Target, a DUF3006 domain-containing protein: MKIKATIDRFEGYYAVLLVGEEEGIVDWPKNMLPSEAKEGEIITISMSIDKNETQRRRKRVEGLLDKLKNKNQG

Starting antibody Fv: VH: EVQLVQSGAEVKKPGSSVKVSCKASGYTFTDHYLSWVRQAPGQGLEWMGEISPERDEAYYAQKFQGRVTITADESTSTAYMELSSLRSEDTAVYYCARFSLGKTEGQYWGQGTLVTVSS VL: NFMLTQPHSVSESPGKTVTISCTRSSGNIRYHGVQWYQQRPGSAPTTVIYRNNNRASGVPDRFSGSIDSSSNSASLTISGLKTEDEADYYCQSYDPLLYAVVFGGGTKLTVL

Folding the sequences together gives this model.
């Protein structure tokens, strides 16, 4: 999924982005933009679901819950 | 504390120009845009334009394009608004204001500067 | 571009609750932030609410802001009205098409 956003202005540690067709205001950390990013530029934000990392973290949580259940029984 | 302190009241004749100053303190001057807003007697608030002090670039409301000049001096943390070709309907209180669009900071207003245009 | 429409005046008795509306003519009010300012006669405006529903420092809990996306409006609600609340109130938002600040016309609150 790709969304366009305008870098409207910088305000301290954040950029104010105008995101998507509604141009909704979103605070975005400046350090999460390309280092060359400037006010007035348009960026493309590409997103996908990371199914592998999601599954890894789900399995880690399940393991922690199992440890807590065994500790309370033991 | 964020403070915006403006220059004193002015009386001007039609056809002349006025330049109002706004000295900012309590924050990093280049981190935020500054706006100018005016209010004629008994009337509402009217946005005139803003400036990025970091880029030294100003943006103007269409109504004021061509008559207003907004500038900033980073070394003194001071913004200026100059309005030319004054008319009686320009009689108003002129405010500088910091309008943050982000979530983390509030909005701040100067005390206002009365500009009276009369012959 | 868009307009922010407020009632010209509202009035209510001390101790009661008043709501001041601010309707955006186009675009979705939810996404561009709404500020509310209080202005007493002879004074500069002061911030009451920023970014829809956040109270500015020093503003009493009886002031609150809200958004209603279905009517495309914002509201300032003042409960437990006091005579000191008598003032002009302005809503303000941002026009992302013009990169411009937009004010509502203002509402005169009278506390009788």
């Amino acid at each position: 999924m790709k969304i366009k956003a305008t870098i409207d202005r910088f305000e301290g540690y954040y950029a104010v982005l105008l995101v998507g067709e509604e141009e909704g205001i979103v605070d975005w950390p400046k350090n999460m933009l390309p280092s060359e990013a400037k006010e007035g530029e348009i960026i493309t934000i590409s997103m996908s679901i990371d199914k592998n990392e999601t599954q890894r973290r789900r399995k880690r949580v399940e393991g922690l819950l199992d440890k807590l259940k065994n500790k309370n029984q033991g | 504390e964020v403070q915006l302190v403006q220059s004193g009241a002015e009386v001007k004749k039609p056809g002349s120009s006025v330049k109002v100053s706004c000295k900012a303190s309590g924050y990093t001057f280049t981190d935020h845009y500054l706006s100018w807003v005016r209010q004629a007697p008994g009337q509402g608030l009217e946005w005139m334009g803003e400036i990025s002090p970091e880029r030294d670039e100003a943006y103007y409301a269409q109504k004021f394009q061509g008559r207003v000049t907004i500038t900033a001096d980073e070394s003194t943390s001071t913004a200026y608004m100059e309005l030319s070709s004054l008319r009686s309907e320009d009689t108003a209180v002129y405010y500088c204001a910091r309008f943050s669009l982000g979530k983390t900071e509030g909005q701040y207003w100067g005390q206002g500067t009365l500009v009276t245009v009369s012959s | 571009n868009f307009m922010l429409t407020q009632p010209h005046s509202v009035s209510e008795s001390p101790g009661k609750t008043v709501t001041i509306s601010c309707t955006r003519s186009s675009g979705n009010i939810r996404y561009h932030g709404v500020q509310w300012y209080q202005q007493r006669p002879g004074s500069a405006p002061t911030t009451v609410i920023y970014r829809n529903n956040n109270r500015a420092s020093g503003v009493p809990d009886r002031f609150s802001g809200s958004i209603d996306s279905s009517s495309n409006s914002a509201s300032l609600t003042i409960s437990g009205l006091k005579t000191e609340d008598e003032a002009d109130y302005y809503c303000q938002s941002y026009d992302p098409l013009l990169y411009a600040v937009v004010f509502g016309g203002g509402t005169k609150l009278t506390v009788l």

The site was a largely acidic surface of strands and loops, with D8, E11, E22, E23, D27 and E39 alongside the basic R9 and the hydrophobic Y14, V16, L18 and I25. Binder residues carry the prefix VH or VL, unprefixed residues belong to the target, and numbering is sequential along each chain. Binding was never measured; all structures and outcomes were computed predictions.

VH D31→K + VL Y94→N + VL P96→Y + VL Y99→T was predicted to impair binding severely relative to the starting design. Originally, VH D31 lay against G12, VL Y94 hydrogen-bonded to D8, and VL P96 and VL Y99 both rested on L18. The variant could not be placed reliably on the target, so the responsible mutation remained unclear.

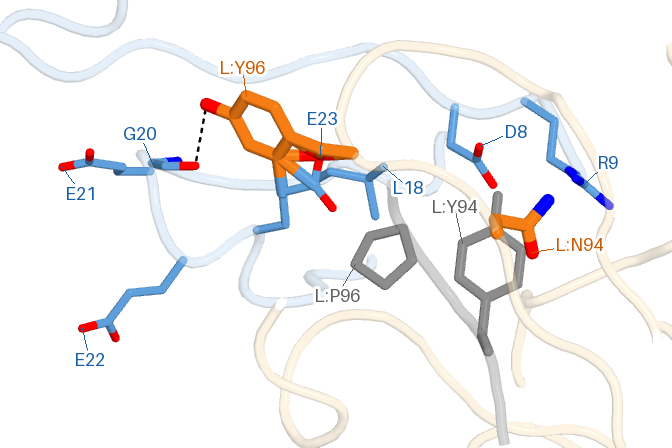
VL P96→Y and VL Y94→N near D8, L18 and E23, with old side chains gray, new ones orange and target residues blue. The close-ups each come from a single predicted structure, whose polar contacts are dashed; a bond that most other predictions lack is treated as absent in the text.

Against the starting design, the VH H32→K + VH Y33→E + VL N28→T + VL L97→H variant lost heavily on predicted affinity. VH H32 had contacted E11, and VH Y33 had packed against R9 and hydrogen-bonded to E39, whereas both VL residues were peripheral. No dependable pose emerged, but replacing a ring with a carboxylate beside E39 was a plausible cause.

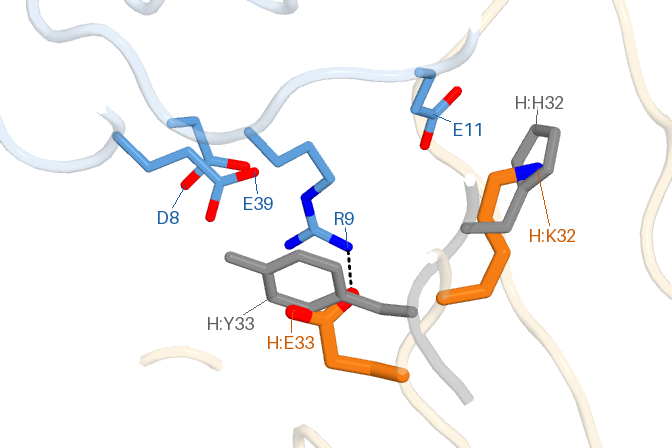
VH Y33→E and VH H32→K near R9, E11 and E39.

With VH Q107→G, the modelled hold on the target was essentially unchanged. Neither residue made a lasting contact from this CDR-H3 position. A hydrogen bond appeared between VH S100 and E11 without evident benefit, and the starting design was retained.

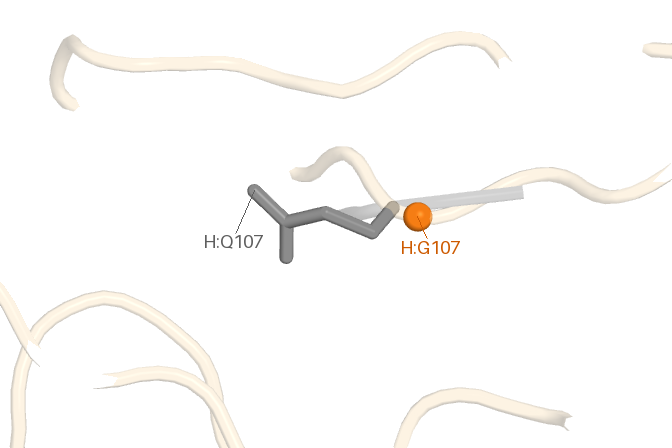
VH Q107→G, with no target residue close enough to be drawn.

VL Y99→R seemed to enhance affinity in the prediction, and the variant became the current lead. The CDR-L3 tyrosine had rested on L18; arginine instead formed a salt bridge with D8 and a hydrogen bond to its backbone. This pairing apparently outweighed both the lost packing and the nearby positive charge of R9.

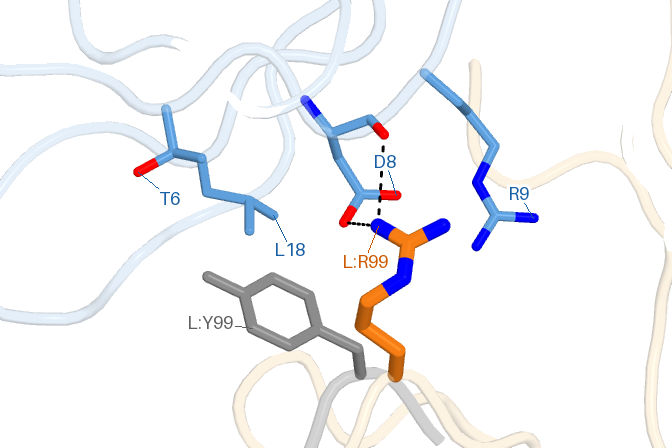
VL Y99→R near D8, R9 and L18.

For VH K103→N + VL Y31→R + VL R51→H + VL Y94→R, computed binding showed a loss relative to the current lead. VL R31 gained a salt bridge with E22 but lacked the tyrosine's backbone bond to I25. VL H51 abandoned the D27 salt bridge, VH N103 lost contact with Y14, and VL R94 brought a like charge toward R9 in place of hydrogen bonds. Any of these changes could have contributed.

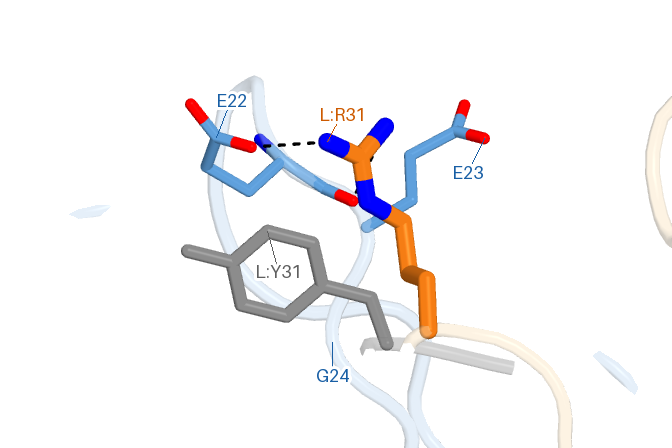
VL Y31→R beside E22, E23 and G24.

With VH H32→Y + VL V101→F, predicted affinity rose, and both mutations were carried forward. VH Y32 lay against E11 as the histidine had, while VL F101 just reached R9 from a position previously without steady contact. The larger aromatic side chains may have filled the interface better, although the contacts changed too little to explain the gain or apportion it.

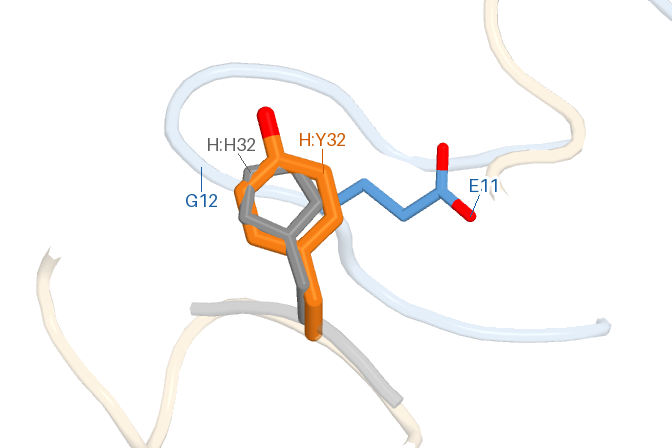
VH H32→Y beside E11 and G12.

VL Y31→A + VL Y94→Q was a probable large impairment in the model. VL A31 still touched E22 but lost G24 and the backbone bond to I25, and VL Q94 did not reproduce the hydrogen bonds to D8 and R9. VL H32 and VL R99 also lost bonds to the target backbone, suggesting that one or both tyrosines helped position their neighbours.

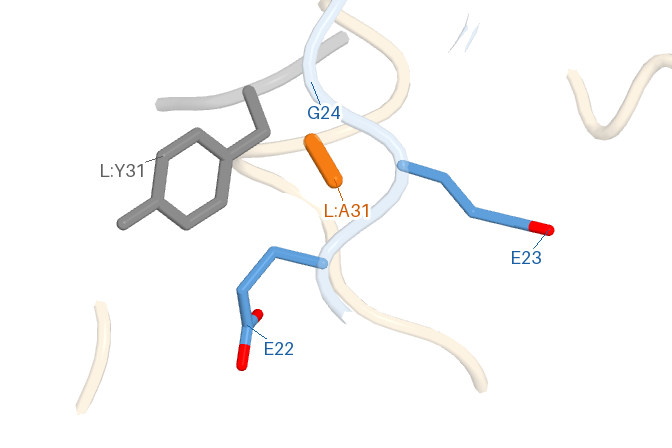
VL Y31→A beside E22, E23 and G24.

Against the current lead, the VH R55→Y + VH S100→K + VH G102→R + VL H32→F variant fell far behind on predicted affinity. The original residues had supplied a salt bridge to E39 and hydrogen bonds to E11 and the backbone of E22 and E23. Long side chains may have crowded CDR-H3 despite complementing the charge of E11, but no trustworthy pose was available to check this.

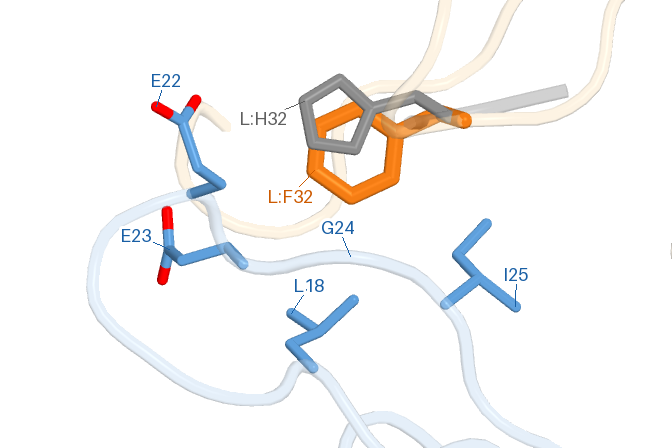
VL H32→F near E22, E23 and I25, with the variant laid onto the earlier design's pose.

With VH E57→K + VH L101→A + VH G102→P + VL L97→S, the modelled hold tightened, and all four mutations entered the current lead. VH P102 traded glycine's backbone hydrogen bond to E11 for packing against E11, Y14 and D27. VH A101 gave up leucine's contacts with R9 and V16, while VH Y33 gained a backbone bond to E11. Proline may have both stiffened CDR-H3 and fitted this surface. VH K57 and VL S97 made no steady contact, though a longer-range benefit from the charge reversal remained possible.

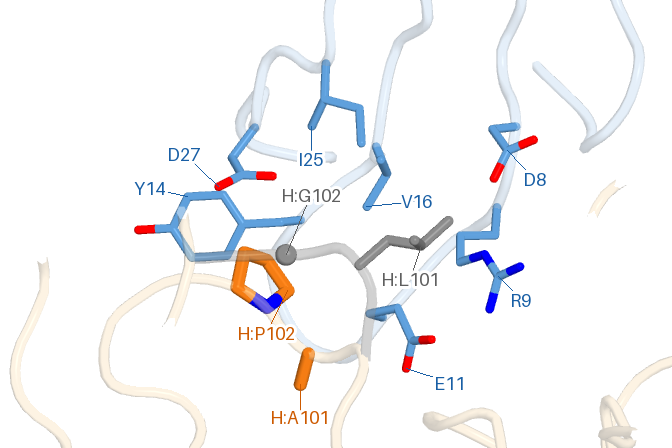
VH G102→P and VH L101→A near E11, Y14, V16 and D27.

VH Y32→F + VH E50→K + VL Y31→R + VL R99→Q seemed to diminish predicted affinity sharply. The salt bridges from VH E50 to R9 and from VL R99 to D8 disappeared, as did the backbone pairing of VL Y31 with I25. The binder shifted on the target, and new salt bridges to E23 and K30 evidently did not compensate.

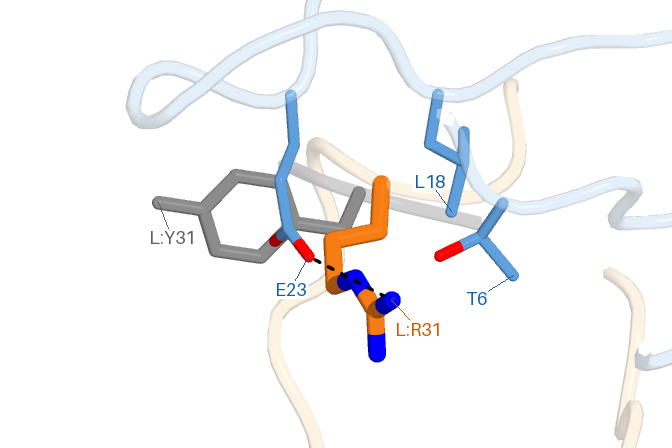
VL Y31→R near L18 and E23, with the old binder laid onto the new pose.

For VH D31→S + VH S100→Q + VL G33→M + VL R51→N, the computed result was a large loss of binding relative to the current lead. VH S31 preserved the backbone bond to G12, and VL M33 found no stable partner. VH Q100 lost serine's hydrogen bond to E11, VL N51 lost the D27 salt bridge, and VH P102 no longer packed against either acid. Disengagement from E11 and D27 was the likeliest explanation.

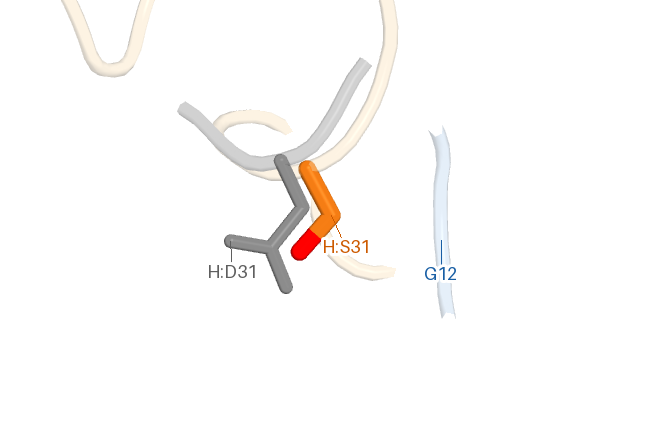
VH D31→S beside G12.

With VH Y32→H + VH Y33→A + VH S100→Q + VL H32→K, expected affinity fell steeply. VH H32 and VH Q100 still contacted E11, but VH A33 kept only its backbone bond to that residue, shedding the ring's packing against R9, E11 and E39 and the hydrogen bond to E39. VL K32 bonded to the backbone of E22 but no longer to that of E23. The missing ring probably mattered, although it was not removed alone.

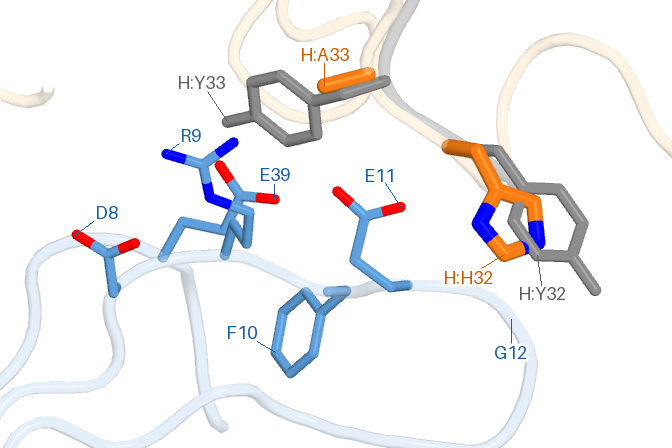
VH Y33→A and VH Y32→H near R9, E11, G12 and E39.

VH P102→T was predicted to impair binding. Threonine restored a backbone hydrogen bond to E11, which proline cannot donate, but did not pack against Y14, and VH Y33 lost its contacts with E11. This single mutation showed that proline was preferred to threonine next to VH A101, perhaps for its shape and rigidity.

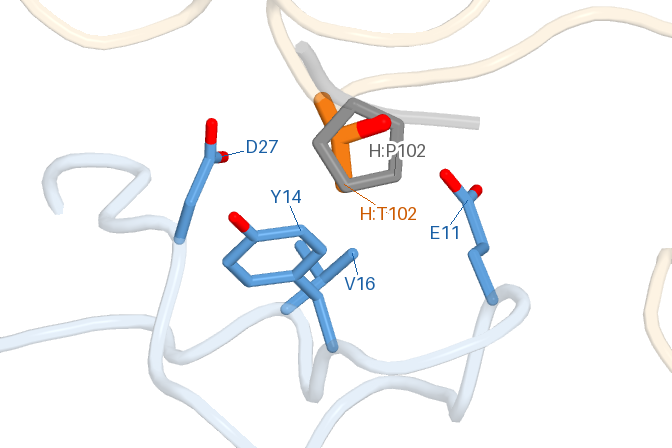
VH P102→T near E11, Y14, V16 and D27.

Against the current lead, the VL R51→K + VL Y94→V variant lost on predicted affinity. VL K51 retained the D27 salt bridge but no longer lay against I25. VL V94, lacking a hydroxyl, made neither of tyrosine's hydrogen bonds to D8 and R9 and only grazed I25. The tyrosine seemed the greater loss, though the two effects were not separated.

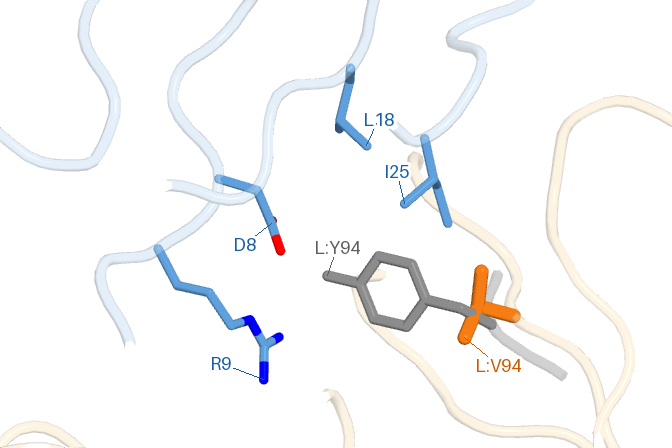
VL Y94→V near D8, R9 and I25.

With VH A101→L + VH P102→T, the modelled hold was about the same, and the current lead was kept. VH L101 regained its packing against R9 and V16, and both new residues hydrogen-bonded to E11. Since threonine alone had been unfavorable, leucine appeared to offset its cost, suggesting that these adjacent positions were best judged as a pair.

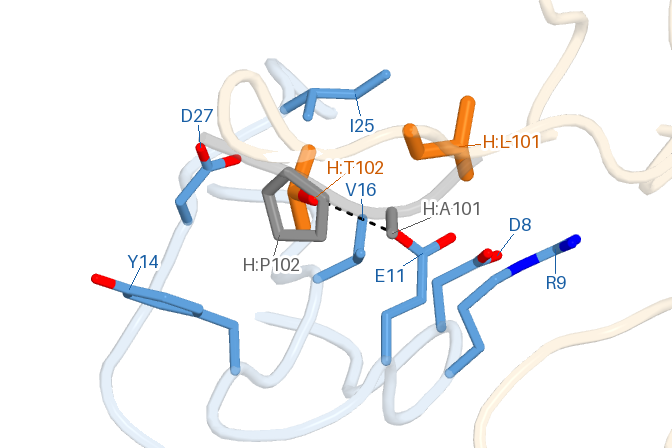
VH P102→T and VH A101→L near R9, E11, V16 and D27.

VH Y33→I + VH E50→M + VH S100→R + VL Y94→D seemed to diminish affinity greatly in the prediction. The replaced residues had together engaged D8, R9, E11 and E39, and the variant yielded no reliable pose. Removing several partners of R9 while placing an acid near D8 may have disrupted this polar network.

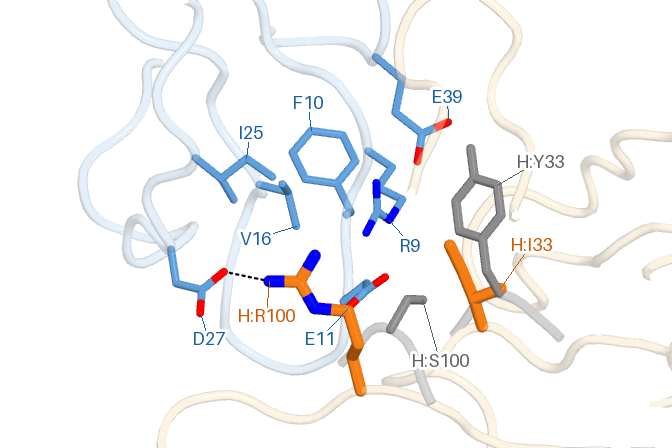
VH Y33→I and VH S100→R near R9, E11 and E39.

The best design overall carried VH H32→Y + VH E57→K + VH L101→A + VH G102→P + VL L97→S + VL Y99→R + VL V101→F. It was predicted to bind far better than the starting design, with moderate confidence in the modelled interface.

Final sequences: VH: EVQLVQSGAEVKKPGSSVKVSCKASGYTFTDYYLSWVRQAPGQGLEWMGEISPERDKAYYAQKFQGRVTITADESTSTAYMELSSLRSEDTAVYYCARFSAPKTEGQYWGQGTLVTVSS VL: NFMLTQPHSVSESPGKTVTISCTRSSGNIRYHGVQWYQQRPGSAPTTVIYRNNNRASGVPDRFSGSIDSSSNSASLTISGLKTEDEADYYCQSYDPSLRAFVFGGGTKLTVL

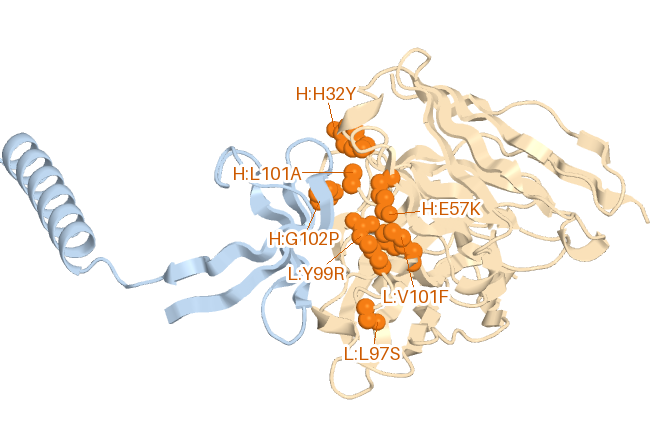
The final complex, with the target pale blue, the binder pale orange and side chains that differ from the start as orange spheres.

Taken together, the predictions favored a binder that met this target's charges at specific positions: VL R99 at D8, VL R51 at D27, VH R55 at E39 and VH E50 at R9. Of these, only VL R99 was supported by a single mutation. Tyrosines that combined packing with hydrogen bonding carried much of the remaining interface, with VH Y33 across R9, E11 and E39, VL Y94 at D8 and R9, and VL Y31 along E22, G24 and I25, beside the bonds from VL H32 to the target backbone. Around E11, the preferred arrangement was an aromatic VH Y32, a small polar VH S100, and either VH A101 with VH P102 or VH L101 with VH T102. The predictions disfavored combinations that removed those tyrosines, enlarged VH S100 or broke existing salt bridges, and added positive charge did not make up for such losses, even on this acidic surface.